# A nanobody against an anti-sigma factor antagonist

The surface that this nanobody covered was mostly helical and largely hydrophobic, with polar loop residues along its edges. It belonged to an anti-sigma factor antagonist from Fusobacteriota, possibly a single domain of that protein. All the structures were generated by a model, and all effects on binding were predicted from them rather than measured.

Target: MLEKEIVNNRVIVSIDMDFTIQEARELKREMKIWEAEDIINVVLDMSRVKYIDSSAIGVLVTLLKYTKKQNGSLKLYSVGDDVMRILKLVNLVSFFDITDKLE

Starting nanobody: QVQLQESGGGLVQAGGSLRLSCAASGSTLRGYIVGWYRQAPGKEREQVAGILPNGLAYYADSVKGRFTISRDNDTVYLQMNSLKPEDTAVYYCAAILLDSRGRRIGPLYWGQGTQVTVSS

Predicted starting complex, target first:
Amino acid sequence: MLEKEIVNNRVIVSIDMDFTIQEARELKREMKIWEAEDIINVVLDMSRVKYIDSSAIGVLVTLLKYTKKQNGSLKLYSVGDDVMRILKLVNLVSFFDITDKLE
Amino acid sequence: QVQLQESGGGLVQAGGSLRLSCAASGSTLRGYIVGWYRQAPGKEREQVAGILPNGLAYYADSVKGRFTISRDNDTVYLQMNSLKPEDTAVYYCAAILLDSRGRRIGPLYWGQGTQVTVSS
């Protein structure tokens, strides 16, 4: 399942090799917990992710809207070339804070 | 194979509205991510809106609040309100299928475009 690390109001989630419907469903469940616990800063560790599908993209957009509404942040950490190409094809790169450095 | 055809373009005065349609023939748009793009003469093509298979939509800042993308199984729509002269462009729809079972990225299909002209 998803590995996660919570410190204060920030969570770091490590995603497996594929980010598809199963991982998307788990993240949606976690969002309900995060809303209740005032977690507003989300980092997705994408270093192991080789592929994303439309379900994953849907969760990414939902997370982006959630964190913006809460005045928090969403960061996509260590996005590989294959995932970056998909994000470019659907023209979503500029919507996300994509970084190779965590603070 | 997906063949896309845009319709609904035309000439409209500033402040007016138009509704564009993107229809597929030979297949359905069910499961596809669909986007609307535009290109004015001498400028780069830019996406104005996109919609996921589940109906979740996203927009460029330049059109947010004025344009609404929506879909049914075979047709994607772009409602354009409060049109400005700078919205003048050829508008294209594009569709792509991401197949999670085979880890395959399908081809990106483009329509031929429909002209939108907004006069002041």

Numbering runs sequentially along each chain, not by an antibody scheme. At the start, the binder's CDR2 lay against target I57, G58, V61, L92 and F95, while CDR3 reached over I86 and L89 to D18, Y51 and D53. Each design was made from the best one so far, the incumbent, and compared with it.

## CDR2 and the hydrophobic face

We began with L56I in CDR2, where the leucine rested on target G58 and V61. The bottom line was improved predicted binding, and this became the incumbent. Isoleucine kept the same partners, so the contacts offered no clear explanation; perhaps its earlier branch sat better on the flat spot that a glycine leaves on a helix.

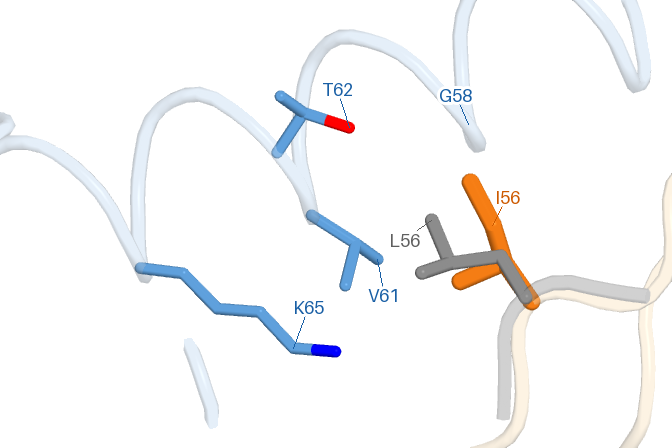
L56I beside target G58, V61, T62 and K65, with the old side chain gray, the new one orange and target residues blue. Here and below, any dashes link polar atoms that lie close in one sampled model; the description keeps to bonds found in a majority of the models.

Next came Y58L/I96A/G102T. Y58 in CDR2 packed against target L92 and F95 and hydrogen-bonded to the V90 backbone; in CDR3, I96 touched target L89 and G102 had no steady partner. The prediction was strongly unfavorable. L58 reached target V90 and L92 but lost F95 and the hydrogen bond, A96 only grazed the surface, and T102 found no partner. The binder shifted, plausibly because two hydrophobic side chains had shrunk at once.

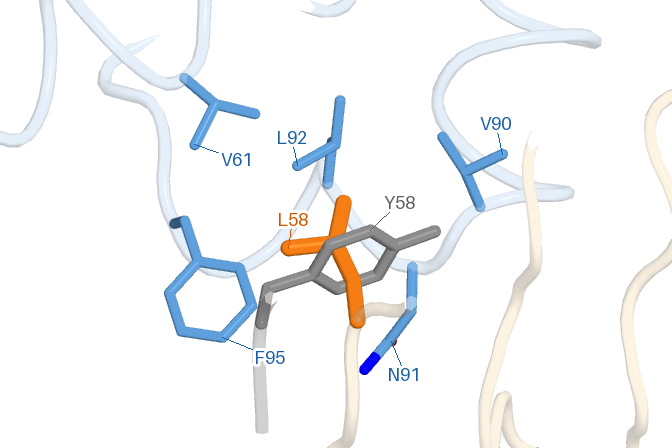
Y58L with target V61, V90, N91, L92 and F95.

Y58I/R104W/I105W replaced the same tyrosine along with two CDR3 residues: R104, whose backbone bonded to target Y51, and I105, which lay on target I86. These changes were predicted to make the nanobody bind far worse. The model could not place it with confidence. Two bulky tryptophans may have crowded CDR3, but their effect could not be separated from the loss of the tyrosine.

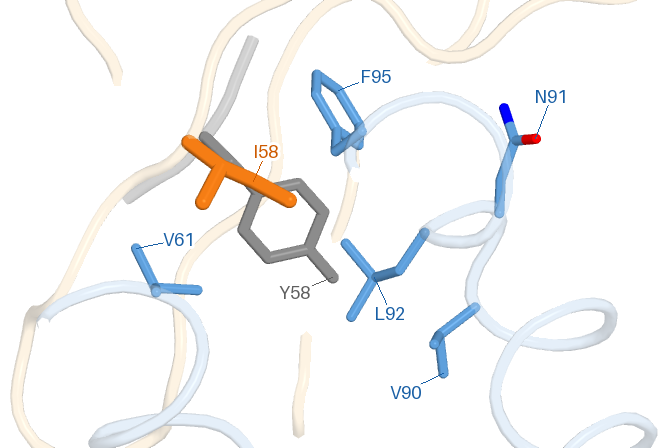
Y58I with target V61, V90, N91, L92 and F95.

Y58I/D99R/I105V again altered the residues facing target L92, F95 and I86, plus D99 in CDR3, whose backbone bonded to target Y51. In the modelled complex, this set reduced affinity sharply. All three new residues kept those partners, but the hydrogen bond to the target V90 backbone disappeared, as did one from framework Y37 to target N91. Every design lacking a ring at 58 had so far fared badly, though always with other changes present.

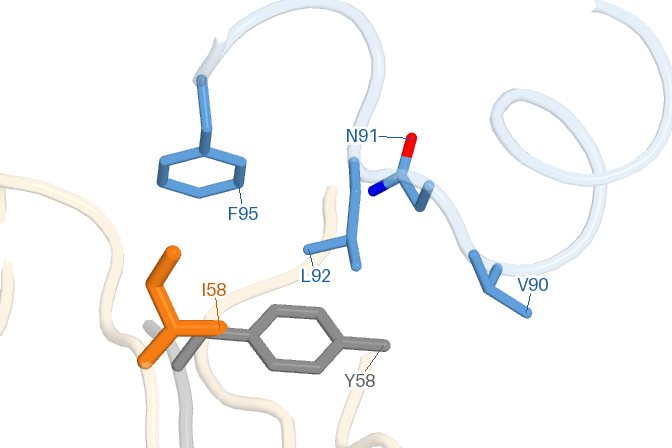
Y58I with target V90, N91, L92 and F95.

Y58W then changed that tyrosine alone, with its packing on target L92 and F95 and its bond to V90. It seemed to leave predicted affinity higher, and it became the incumbent. Tryptophan kept the packing and gave up the hydrogen bond. The bond was therefore dispensable, and the broader ring probably covered the hydrophobic patch more fully.

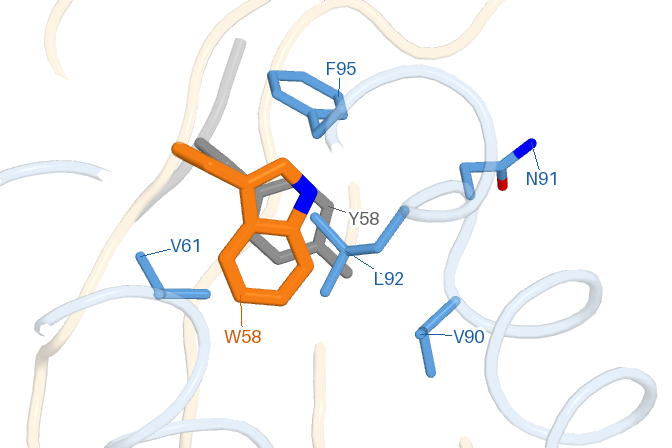
Y58W with target V61, V90, N91, L92 and F95.

I33E/I56P/D99N touched every CDR. I33 in CDR1 lay on target S54 and V90, I56 on G58 and V61, and the D99 backbone bonded to Y51. Built from the new incumbent, this was by prediction the much weaker binder. No reliable pose emerged. Burying a glutamate against valine is costly, and proline could have distorted CDR2; either might have been enough.

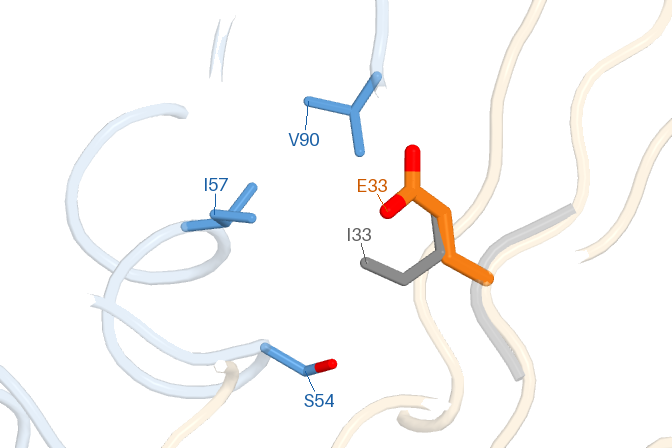
I33E, laid onto the earlier design's pose, with target S54, I57 and V90.

L52Y replaced the CDR2 leucine that packed on target I57. The bottom line was much poorer predicted binding. Again the model found no convincing arrangement, suggesting that this site was shaped for a compact, branched side chain and could not take a ring.

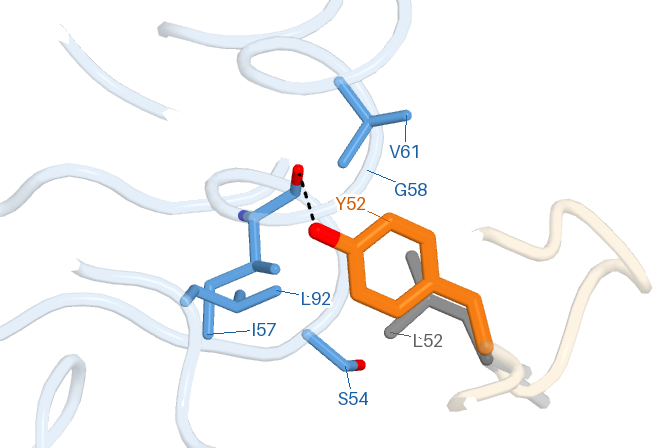
L52Y with target S54, I57, G58, V61 and L92.

Y59G removed a CDR2 side chain at a position that only brushed target F95. The computed effect on binding was essentially nil, and the incumbent stayed. Glycine brushed F95 too, so this ring, unlike its neighbor at 58, apparently added little to the interface.

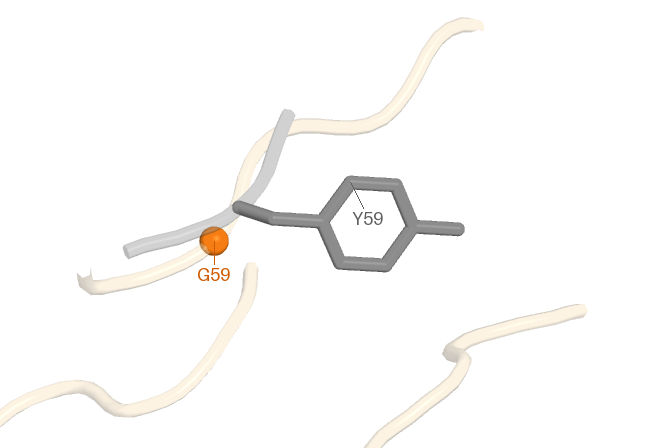
Y59G, with no target residue near enough to be drawn.

## CDR3 and the polar edge

D99S changed the residue whose backbone bonded to target Y51. The nanobody was predicted to bind much as before, and the change was not kept. Serine preserved the bond, as one might expect when the main chain does the work.

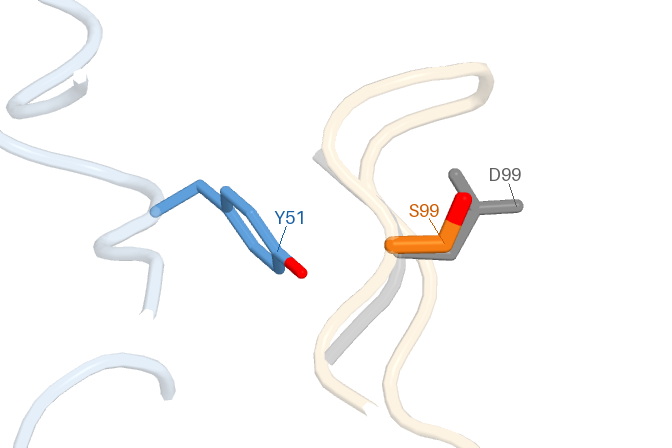
D99S beside target Y51.

L98F/D99Y/S100R enlarged three consecutive residues. L98 packed on target D53 and I86, D99 held Y51, and S100 touched T20 and hydrogen-bonded to D53. For the modelled complex, this was a strongly affinity-reducing combination. F98 additionally reached target I57 and V90, but Y99 barely met Y51, R100 had no steady partner, and the R104 backbone let go of Y51. The extra bulk may have pried the loop off the polar edge.

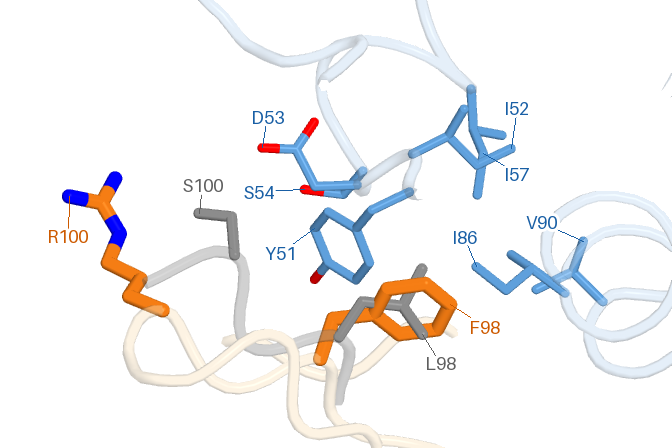
L98F and S100R with target Y51, I52, D53, S54, I57, I86 and V90.

In I96R/S100Y/I105W, the outgoing I96 lightly touched target L89 and V90, S100 met T20 and D53, and I105 lay on I86. The changes appeared to leave predicted affinity far lower. The binder could not be placed reliably. A charge facing hydrophobic residues was one suspect; another was W105, now present in two designs without a dependable pose, though never tested alone.

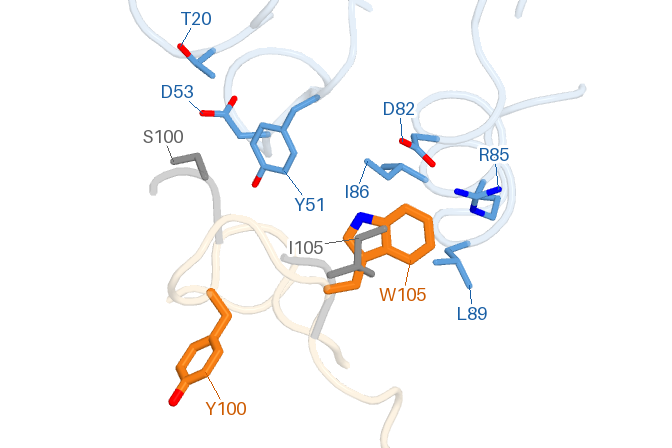
I105W and S100Y with target T20, Y51, D53, D82, R85, I86 and L89.

I96V/D99P/R103K altered that light contact at 96, the backbone bond from 99 to target Y51, and R103, which packed on Y51 and formed a salt bridge with target D18. Against the incumbent, this variant was the stronger binder by prediction, and it took over.

V96 now packed on target L89, as did binder L108. P99 barely touched Y51 and K103 had no steady partner, but binder R101 picked up both the D18 salt bridge and the Y51 packing. Binder S100 released D53, and R104 released Y51. Proline may have favored a new loop shape that traded hydrogen bonds for better packing, although no single change could be credited.

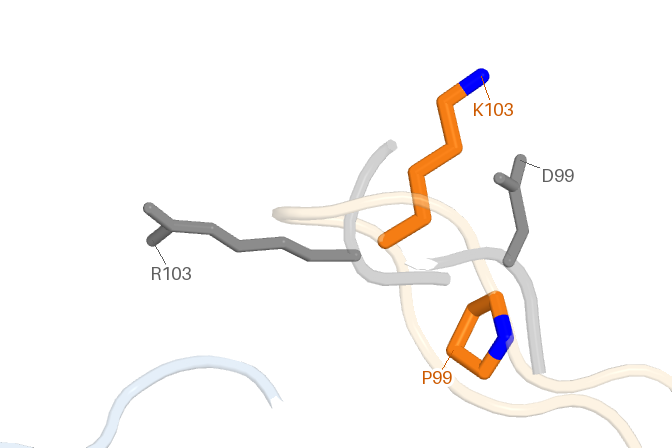
R103K and D99P, with the old binder laid onto the new pose and no target residue near enough to be drawn.

## The CDR2 contacts and the CDR3 tip

W58Y put tyrosine back in place of the tryptophan on target L92 and F95. The bottom line was much poorer predicted binding. Tyrosine kept both partners and regained its bond to the target V90 backbone, but framework Q47 lost its own bond there, and L108 left target L89. With a different CDR3, the larger ring again seemed worth more than the hydroxyl.

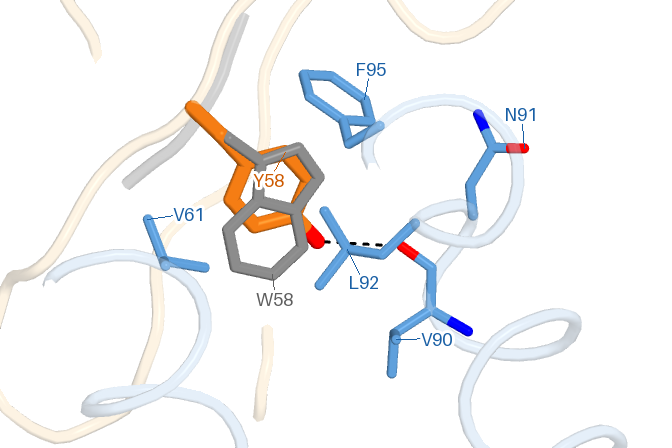
W58Y with target V61, V90, N91, L92 and F95.

L52M offered another substitute for the leucine on target I57. For binding, it was computed to be strongly unfavorable. No trustworthy pose was found. Methionine is hydrophobic and close to leucine in size, so together with L52Y this pointed to a need for leucine's particular shape.

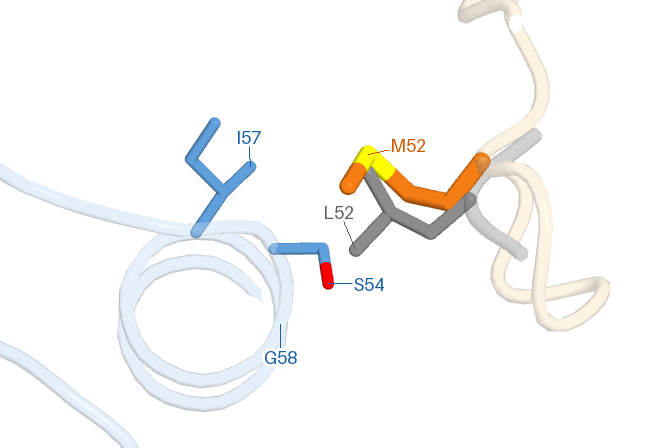
L52M with target S54, I57 and G58.

R104K changed a CDR3 residue that by now had no steady target contact. It was predicted to make the nanobody bind no differently, and was set aside. Lysine also made no lasting contact and kept the charge, so there was probably little for the target to sense.

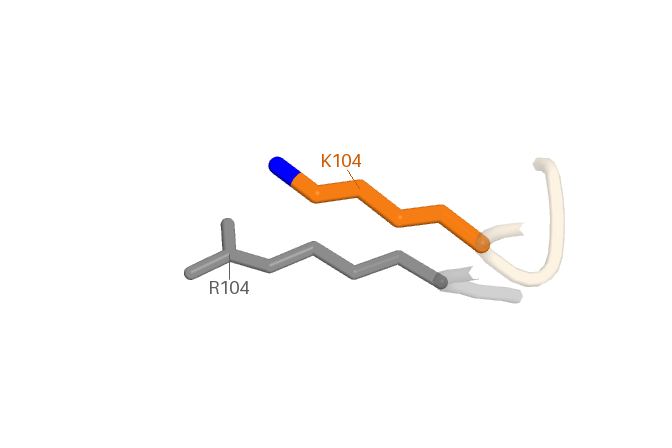
R104K, with no target residue near enough to be drawn.

G102T, this time alone, replaced another CDR3 residue without a steady partner. In the modelled complex it was about affinity-neutral, and the incumbent stood. Threonine stayed clear of the target. Elsewhere, binder S100 regained target D53 and Q47 bonded to N91, while R101 left D18 and Y51, and the A57 backbone left K65. These polar contacts seemed exchangeable. The result also made G102T an unlikely culprit in the earlier Y58L/I96A/G102T design.

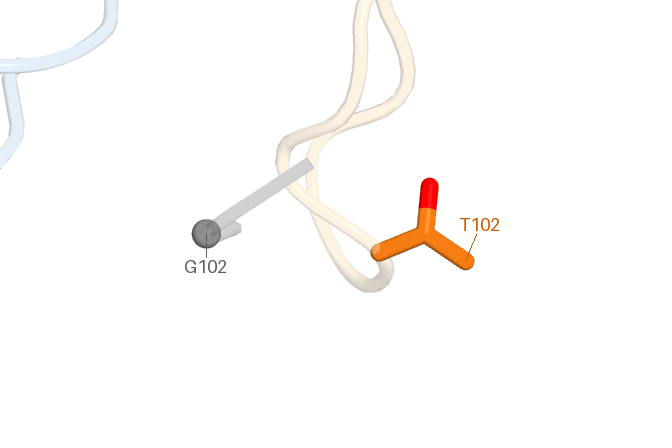
G102T, with the old binder laid onto the new pose and no target residue near enough to be drawn.

## The helical surface under CDR2 and CDR3

I56Y put a ring where isoleucine packed on target G58 and V61. It seemed to leave predicted affinity much lower. Tyrosine reached a new hydrogen bond with target K28 and stayed on G58, but lost V61; binder Y37 also lost N91, and I105 lost L89. The polar gain apparently could not pay for the close hydrophobic fit.

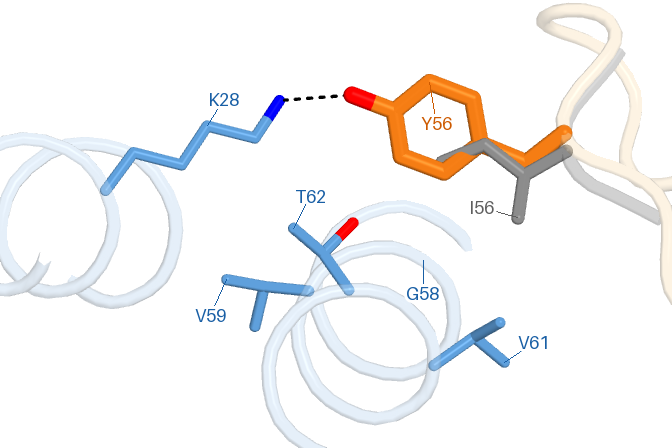
I56Y with target K28, G58, V59, V61 and T62.

L108I changed a CDR3 leucine lying on target L89. Built from the incumbent, it was predicted to be neither appreciably stronger nor weaker, and was not adopted. Isoleucine kept L89, while contact with target S54 passed from binder P53 to L98. This site evidently accepted either branching pattern.

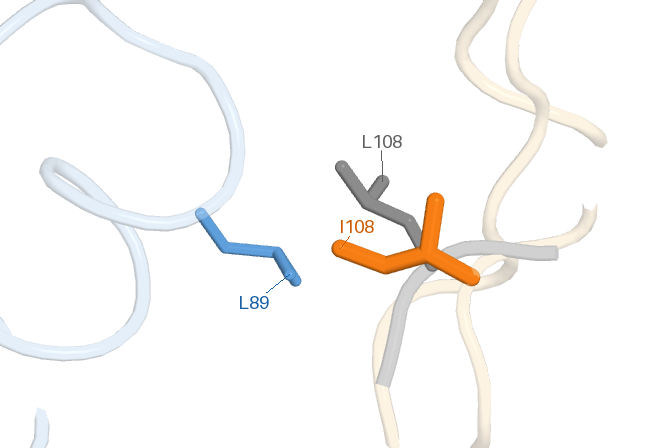
L108I beside target L89.

W58F placed a smaller ring where tryptophan covered target L92 and F95. The bottom line was much poorer predicted binding. Phenylalanine touched target V61 and L92 but missed F95. Binder Q47 moved its hydrogen bond from V90 to N91, Y37 lost N91, and L108 lost L89. Being aromatic was apparently not enough; the breadth of tryptophan may have helped seat the neighboring framework too.

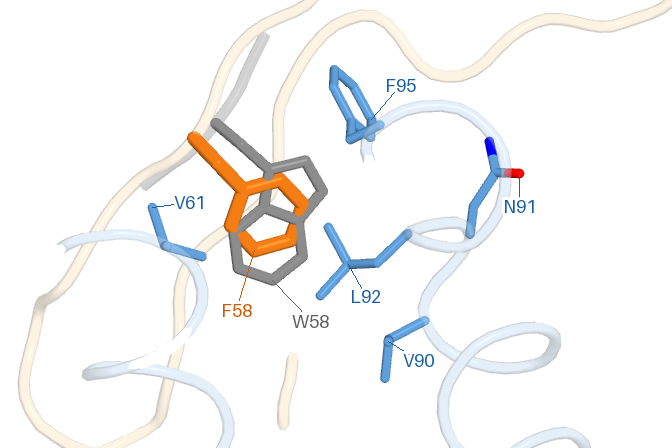
W58F with target V61, V90, N91, L92 and F95.

## What this surface wanted

The best design carried L56I/Y58W/I96V/D99P/R103K. It was predicted to bind far better than the starting nanobody, with a confidently modelled interface.

Best design: QVQLQESGGGLVQAGGSLRLSCAASGSTLRGYIVGWYRQAPGKEREQVAGILPNGIAWYADSVKGRFTISRDNDTVYLQMNSLKPEDTAVYYCAAVLLPSRGKRIGPLYWGQGTQVTVSS

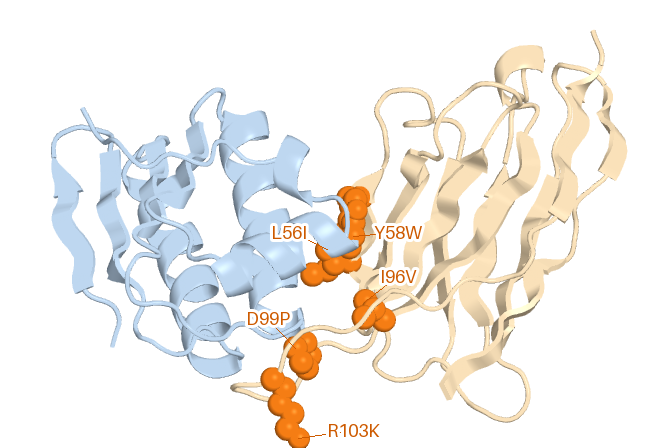
The whole final complex, with the target pale blue, the binder pale orange and the side chains that differ from the start as orange spheres.

The predictions favored a closely fitted hydrophobic CDR2: tryptophan at 58 over target L92 and F95, isoleucine at 56 on G58 and V61, and leucine at 52 on I57. Beside these, binder I33 lay on target V90, while V96, L98, I105 and L108 covered I86 and L89 with medium-sized aliphatic side chains. Of that group only 108 was varied alone, and isoleucine served about as well.

Around this core, framework Y37 and Q47 bonded to target N91 and the V90 backbone, and R101 paired with D18 in the loop carrying P99. Individual bonds at the CDR3 tip looked negotiable, and binder positions 59, 102 and 104 tolerated the single changes tried.

The predictions argued against smaller rings at 58, tyrosine at 56, and tyrosine or methionine at 52. Less directly, since the evidence came from combined changes, they discouraged charges facing the hydrophobic surface and bulky residues crowded into CDR3. Above all, they favored keeping the hydrophobic fit over trading it for a hydrogen bond.